# Antibody substitutions at the surface of a Nudix protein

An arginine on a loop of the target stands out at this site, since both chains of the starting antibody converge on it. The target is a putative NTP pyrophosphohydrolase of the MutT/Nudix family, from the Rhizobium/Agrobacterium group. All structures and binding effects here are computed, not measured, and may be mistaken.

Target sequence: MTLLARLASDVQLMFRRPPRQQYGAICYRVRKKSGEVEVLLMTSRDTGRWVIPKGWPMTGKCAHEVAAQEALEEAGVRGVAETETLGAYTYSKVLRDGVQVVCKVQVYALEVTEMVKNFKEKGERRIEWVSLDEAAGRVREPELRGLFLAFKRKMSDRLSPKAAKQQAPAAKQIAAE

Starting antibody Fv: VH: QVQLQESGPGLVKPSETLSLTCTVSGFPVSSYIWHWVRQAPGKGLEWLGVINPIGKSLYNTPFTSRLTISVDTSKNQFSLKLSSVTAADTAVYYCAREFDDSFDHWGQGTLVTVSS VL: EIVLTQSPDFQSVTPKEKVTITCRASQSIGEELHWYQQKPDQSPKLLIKHASTLESGIPSRFSGSGSGTDFTLTINSLEAEDAATYYCQQGFNDRATFGQGTKLEIK

Backbone model:
């Protein structure tokens, strides 16, 4: 399928059918010394582009649980997924029968607590930890790029010294291993 | 300190294969998307092709039968081979990194002349 | 294939004047249009990405605008060092395409 045909199909699908729903995770960690936020990217098996873990709805799981399950299965990441979405992005997917559909990925932040050595898709993807700016520059989808930049602002506010001092003087454990 | 440096023979005989290498420093070649672009003397920029982190490549239509782009992660390099060259293939050849959908780093370029 | 057509091909300009260069795409590319400057015997240099975002280190006299099919690069007060050839490039799909170039010379 040529790129022009793909673009035309995407526009037509968006106007005639609702997008197919997926759920995805921005898996992040906060570096202990610098306070820098890193996020996980992985290569798509089909296109070789940098993407986040994502997948289809699962029976008996809500959106953030699906995002967490996909992060484990695709990237070997366990963590705590926020229940509030960061937002969504769309992309065009070619199904096995050649039909092109528009997918909407609803995205959840997932704070990583553990990297698992043995997981379903181990060895099938390149996986890298990168800064939020780097992630925004590597991904193709404009809305996903925007989610990374918005998340950068949210985390900058959350980790600022002013935000920390207004809570009790209790020790902070964001970088729990 | 990202640097891209093209290298290869500056003179290639007609009908032979033009072979160039781009050596990348500052970033792993496996982390980004890489392009070859050329510019004939006095002419504009012409996109040749691209290679992605899993080694899949895509070529500009006129070059599909003659062009091969490959990556060597152990040397942190990617390469171009253009077969069956003619005088029309005389150009300055550039390698470039794609980042944020644009070409933010370019090599200095290397002139390849196709002549008997 | 997405074809980019620049206008003009060549322009002789006076320092401190405003310069406008256009790029027209053969189909809608959203805001995925980028601008490069190439001085003689040098590699292209990224100026503007995504139609209007100025690359780090580029003087503020450069600006870009447009979306869809019609895009504009503006130099608001031309400096002598801006004598160069300017190219637009689409990043909309995996097959990058360049405009034919616009050469600016100083009178």
């Amino acid at each position: 399928m040529t790129l022009l045909a793909r673009l035309a199909s995407d526009v037509q699908l968006m106007f005639r059918r609702p997008p197919r729903q997926q759920y995805g995770a921005i898996c992040y960690r906060v570096r202990k010394k610098s306070g820098e936020v890193e996020v996980l990217l992985m290569t798509s098996r089909d296109t070789g582009r940098w993407v986040i873990p994502k997948g289809w709805p699962m029976t008996g799981k809500c959106a953030h649980e699906v995002a967490a399950q996909e992060a484990l299965e695709e990237a070997g990441v366990r963590g705590v997924a926020e229940t509030e979405t960061l937002g969504a992005y769309t992309y065009s997917k070619v199904l096995r029968d050649g039909v092109q559909v528009v997918c909407k990925v609803q995205v959840y932040a997932l704070e990583v607590t553990e990297m698992v050595k043995n997981f379903k898709e181990k060895g099938e993807r390149r996986i890298e930890w990168v800064s939020l700016d780097e992630a925004a520059g590597r991904v193709r989808e404009p809305e996903l790029r925007g989610l990374f930049l918005a998340f950068k602002r949210k985390m900058s506010d959350r980790l600022s010294p002013k935000a920390a001092k207004q809570q009790a003087p209790a020790a902070k454990q964001i970088a729990a291993e | 300190q990202v640097q891209l440096q093209e290298s290869g023979p500056g003179l290639v005989k007609p009908s032979e294969t033009l072979s160039l290498t781009c050596t990348v420093s500052g970033f792993p070649v496996s982390s980004y998307i890489w392009h070859w672009v050329r510019q004939a003397p006095g002419k504009g920029l012409e996109w040749l092709g691209v290679i992605n982190p899993i080694g899949k490549s895509l070529y500009n239509t006129p070059f599909t039968s003659r062009l091969t782009i490959s990556v060597d992660t152990s040397k942190n390099q990617f390469s171009l081979k253009l077969s069956s060259v003619t005088a029309a293939d005389t150009a300055v050849y550039y390698c470039a990194r794609e980042f944020d959908d644009s070409f933010d780093h370019w090599g200095q370029g290397t002139l390849v002349t196709v002549s008997s | 294939e997405i074809v980019l057509t620049q206008s003009p091909d060549f322009q002789s300009v006076t320092p401190k004047e405003k310069v406008t260069i256009t790029c027209r795409a053969s189909q809608s590319i959203g805001e995925e249009l980028h601008w490069y400057q190439q001085k003689p015997d040098q590699s292209p240099k990224l100026l503007i990405k995504h139609a209007s975002t100025l690359e780090s280190g580029i003087p503020s006299r450069f600006s870009g605008s447009g979306s869809g099919t019609d895009f504009t690069l503006t130099i608001n007060s031309l400096e002598a060092e801006d004598a160069a050839t300017y190219y637009c490039q689409q990043g909309f799909n995996d097959r990058a395409t360049f405009g034919q170039g616009t050469k600016l010379e100083i009178k």

Antibody residues are labelled VH or VL and numbered sequentially along each chain. The loop arginine, target R140, initially forms salt bridges with VH E98, VH D101 and VL D94, and hydrogen bonds with the backbones of VL G91 and N93.

## 1. VH P53R

In terms of predicted binding, VH P53R makes the antibody far inferior to the starting design. The proline, in CDR-H2, rests against target W50, whereas the mutant cannot be placed reliably on the target. A long, positive side chain probably fits poorly beside this tryptophan on an arginine-rich surface.

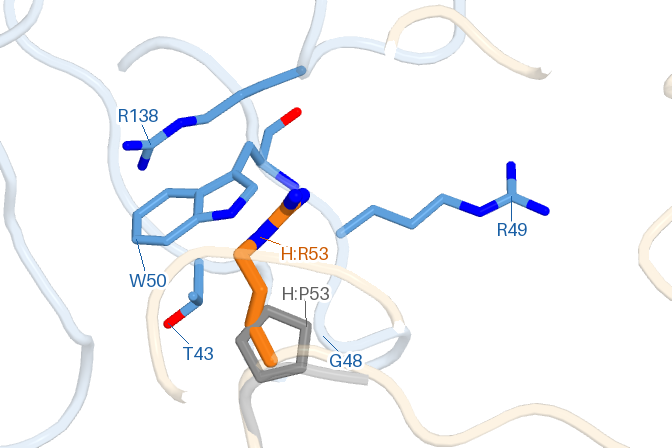
VH P53R laid onto the earlier pose, with the old side chain gray, the new one orange and target residues, including W50 and R49, blue. Only one of the repeated predictions is pictured each time, with dashes for its possible hydrogen bonds; the text follows the consensus of the predictions, so the two can differ.

## 2. VH F99T and VL H50Q

The mutant carrying VH F99T and VL H50Q is predicted to bind far less tightly than the starting design. VH F99 lies against target E134 and G137, while VL H50 only grazes target R145. No dependable binding mode emerges for the mutant. Losing the aromatic cover over the target helix is a plausible cause, though neither substitution is tested alone.

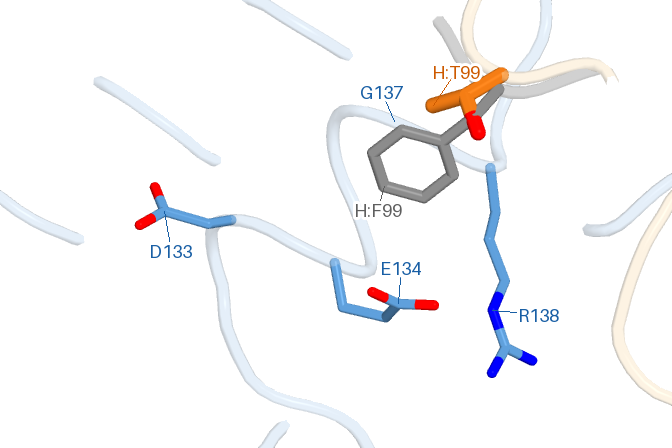
VH F99T laid onto the earlier pose, beside target E134, G137 and R138.

## 3. VH I54H and VL E32M

Introducing VH I54H and VL E32M lowers the predicted affinity. VH I54 packs against target T43 and G48; histidine keeps the G48 contact but meets T43 through a hydrogen bond. VL residue 32 merely brushes target P142 in either form. The new bond may not repay the lost nonpolar packing, although removing a VL acid near a basic surface could also contribute.

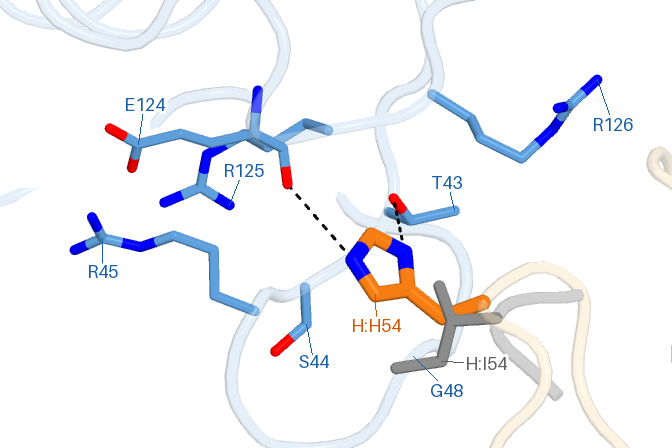
VH I54H with target T43, G48 and neighbouring residues.

## 4. VH K56F and VL G91K

If we introduce VH K56F and VL G91K, we expect looser binding. Phenylalanine forfeits the hydrogen bond from VH K56 to the target D46 backbone. The new VL lysine puts a positive charge beside target R140, which loses its bonds to VL residues 91 and 93 and its salt bridges to VH E98 and D101. Repulsion probably unsettles this network. The starting design remains the best so far.

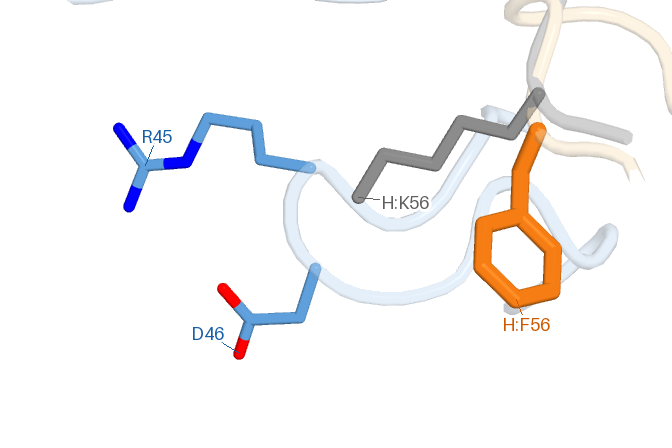
VH K56F beside target R45 and D46.

## 5. VH S57A and VH D100S

Together, VH S57A and D100S make the antibody superior to the starting design in modelled binding. VH residue 57 makes no lasting contact in either form. VH S100 preserves the backbone hydrogen bond to target G137 but gives up the salt bridge to target R145, which now pairs with VL E32 and lies against VL H50. This exchange of partners may explain the gain. Both substitutions are carried forward.

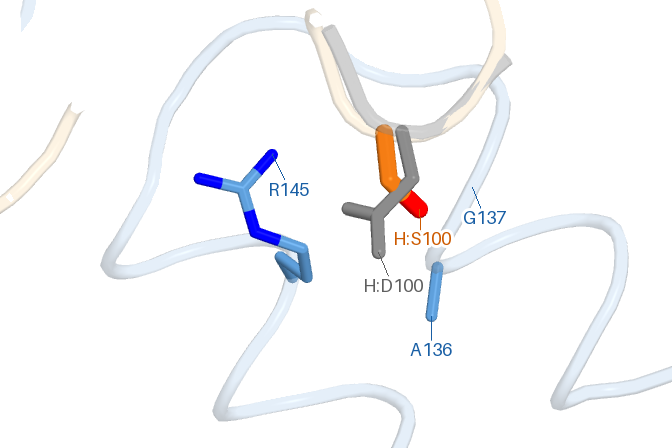
VH D100S with target A136, G137 and R145.

## 6. VH S31H and VH Y32D

The mutant with VH S31H and Y32D is expected to bind much less tightly than the best design so far. VH S31 hydrogen bonds to target W50 and E128, while VH Y32 bonds to target E134 and packs against it and R138. The mutant's placement is uncertain. Aspartate may be repelled by E134, and histidine may crowd the space that serine occupies.

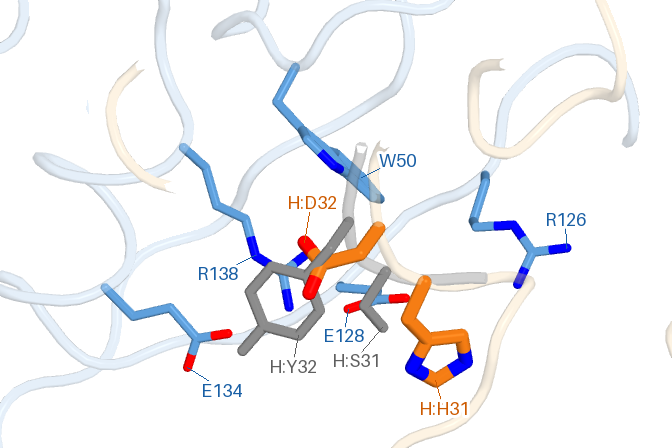
VH S31H and Y32D with target W50, E128, E134 and R138.

## 7. VH N52I

Introducing VH N52I leaves the predicted affinity about the same. A hydrogen bond to the target T47 backbone gives way to packing against target R49, while contact with G48 persists. VH S30 also loses its backbone bond to target R126. Gains and losses appear to cancel, and asparagine is retained.

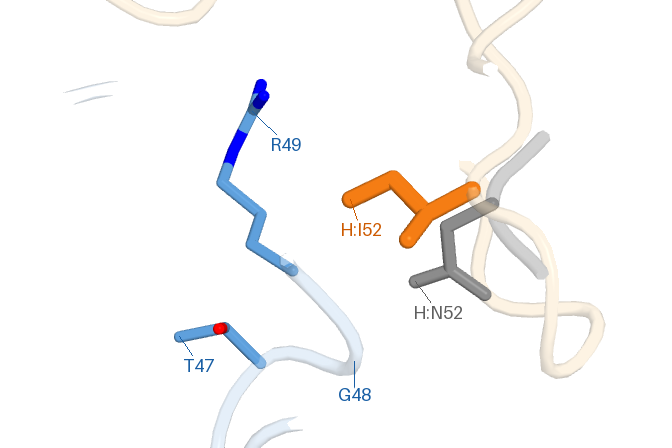
VH N52I with target T47, G48 and R49.

## 8. VH D101I

With VH D101I, we expect tighter binding. Isoleucine surrenders salt bridges to target R140 and R145 and instead packs against R140. That arginine also loses its bridge to VH E98 but gains a hydrogen bond to the VL F92 backbone. Burying charged groups costs hydration energy, so a neutral neighbour may serve R140 better than another acid. The substitution is kept.

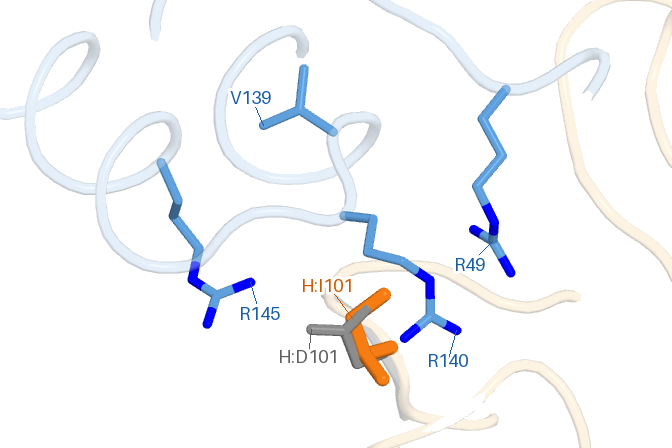
VH D101I with target R49, V139, R140 and R145.

## 9. VH I101W

In computed binding, VH I101W makes the antibody far inferior to the best design so far. Tryptophan still lies against target R140 and even adds a hydrogen bond to its backbone, so the contacts do not explain the loss. The ring system may simply be too bulky, and isoleucine stays.

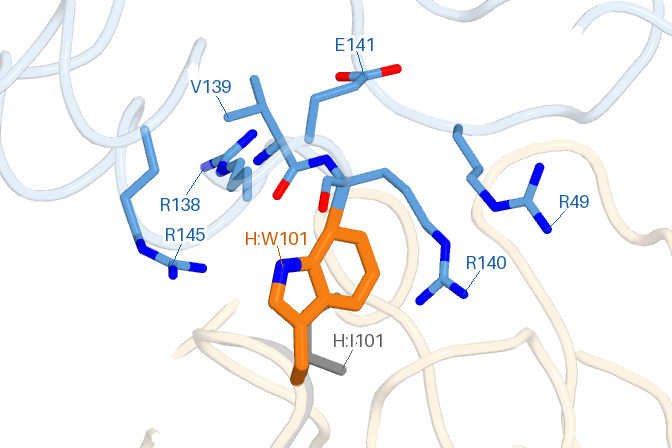
VH I101W with target R140 and surrounding residues.

## 10. VH I33F and VH I101N

The mutant combining VH I33F and I101N is predicted to bind more tightly than the best design so far. Phenylalanine extends the packing against target R49 to G48. Asparagine stays against target R140 and adds hydrogen bonds to its backbone and side chain, as a compact, neutral amide can. Either substitution could supply the gain, and both are carried forward.

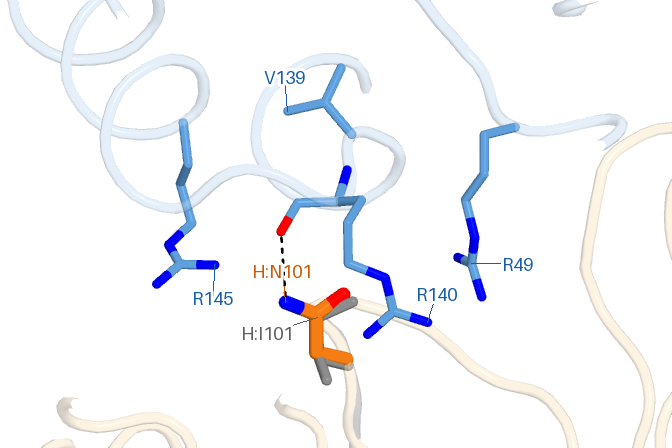
VH I101N with target R49, V139, R140 and R145.

## 11. VH N52S and VL T53E

Introducing VH N52S and VL T53E roughly preserves the modelled affinity. Serine takes over asparagine's hydrogen bond to the target T47 backbone, and VL residue 53 still has no stable partner. VH K56 gains contacts with target R45 and D46, and VH E98 regains its bridge to target R140, without evident benefit. Neither substitution is adopted.

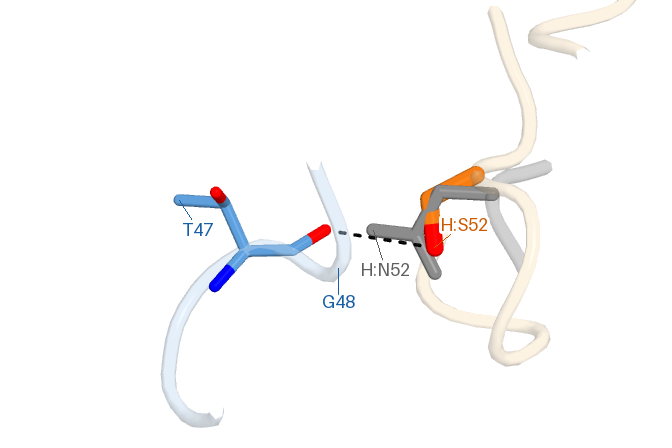
VH N52S beside target T47 and G48.

## 12. VH P53T and VL F92W

If we introduce VH P53T and VL F92W, predicted binding holds steady. Threonine keeps proline's contact with target W50 and adds hydrogen bonds to target G48 and R126, suggesting that a small residue fits where arginine does not. VL W92 bonds to target R140 through its backbone, but VH I54 loses contact with target T43. The pair is not kept.

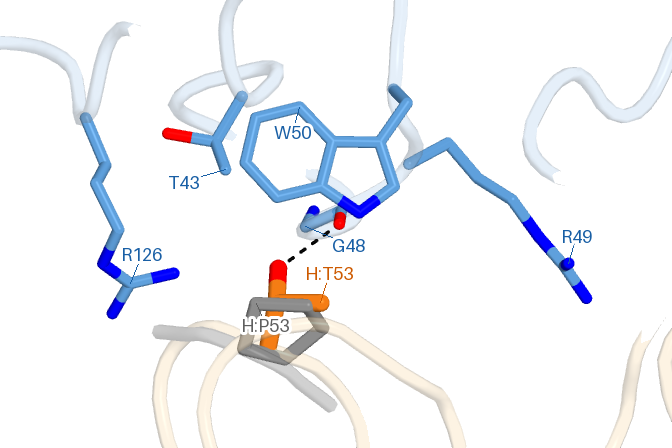
VH P53T with target G48, W50 and R126.

## 13. VL F92Y

VL F92Y leaves the antibody on par with the best design so far in predicted binding. Phenylalanine only skims target R140, and tyrosine makes no persistent contact. This side chain appears peripheral, and phenylalanine remains.

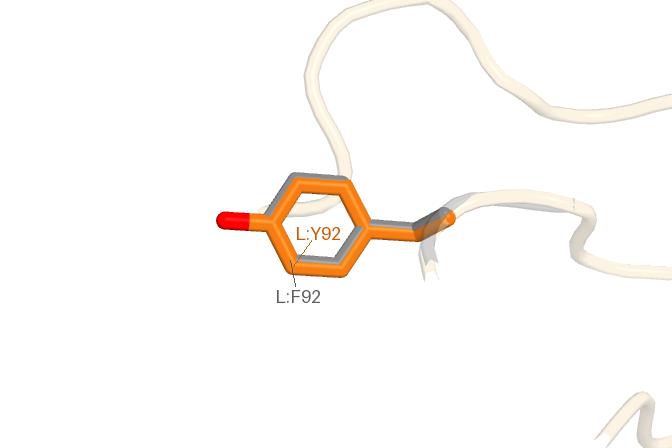
VL F92Y, with no target residue near enough to be drawn.

## 14. VH F99Y and VH N101I

The mutant bearing VH F99Y and N101I is expected to bind about as tightly as the best design so far. Tyrosine stays against target G137 and hydrogen bonds to E134 and the D133 backbone. Isoleucine gives up asparagine's hydrogen bonds but packs against target R140 and P142. Elsewhere, VH E98 switches from target R49 to R140, VH F33 trades target G48 for R140, and VH S31 releases target E128. These exchanges seem to balance, and neither substitution is kept.

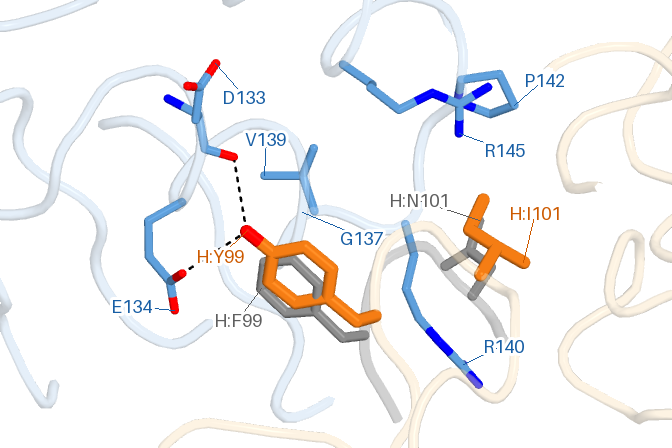
VH F99Y and N101I with target D133, E134, G137, R140 and P142.

## What the predictions favor

The best design overall is mutant 10, which carries VH I33F, S57A, D100S and D101N. Its interface is modelled with confidence, and it is predicted to bind far better than the starting antibody.

Final sequence: VH: QVQLQESGPGLVKPSETLSLTCTVSGFPVSSYFWHWVRQAPGKGLEWLGVINPIGKALYNTPFTSRLTISVDTSKNQFSLKLSSVTAADTAVYYCAREFSNSFDHWGQGTLVTVSS VL: EIVLTQSPDFQSVTPKEKVTITCRASQSIGEELHWYQQKPDQSPKLLIKHASTLESGIPSRFSGSGSGTDFTLTINSLEAEDAATYYCQQGFNDRATFGQGTKLEIK

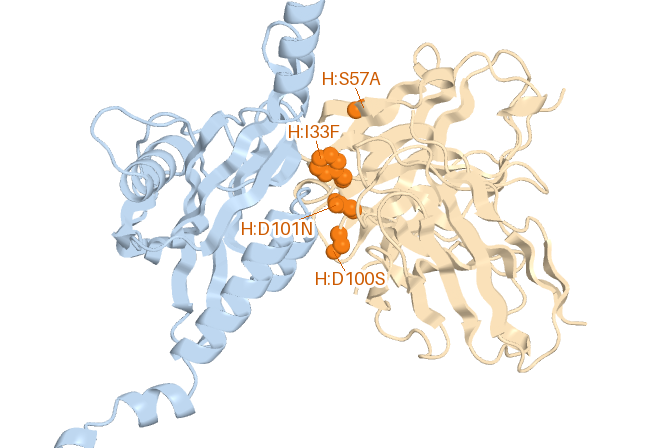
The final complex, with the target pale blue, the antibody pale orange and side chains that differ from the start as orange spheres.

Around target R140, the predictions favor a neutral residue of moderate size at VH 101, either asparagine or isoleucine, supported by VL D94 and the backbones of VL G91 and N93. Serine at VH 100, tested only together with VH A57, leaves target R145 to VL E32 and H50.

Along target T43 to W50, the favored design packs with an aromatic VH F33, a compact VH P53 and a nonpolar VH I54. VH S31 bonds to the target strands, while the rings of VH Y32 and F99 cover the helix around target E134. VH 52 and VL 92 tolerate the alternatives tried.

The predictions argue against arginine at VH 53 and tryptophan at VH 101. Paired substitutions also caution, less directly, against a positive charge at VL 91, histidine at VH 54, and removal of the aromatic ring at VH 32 or 99.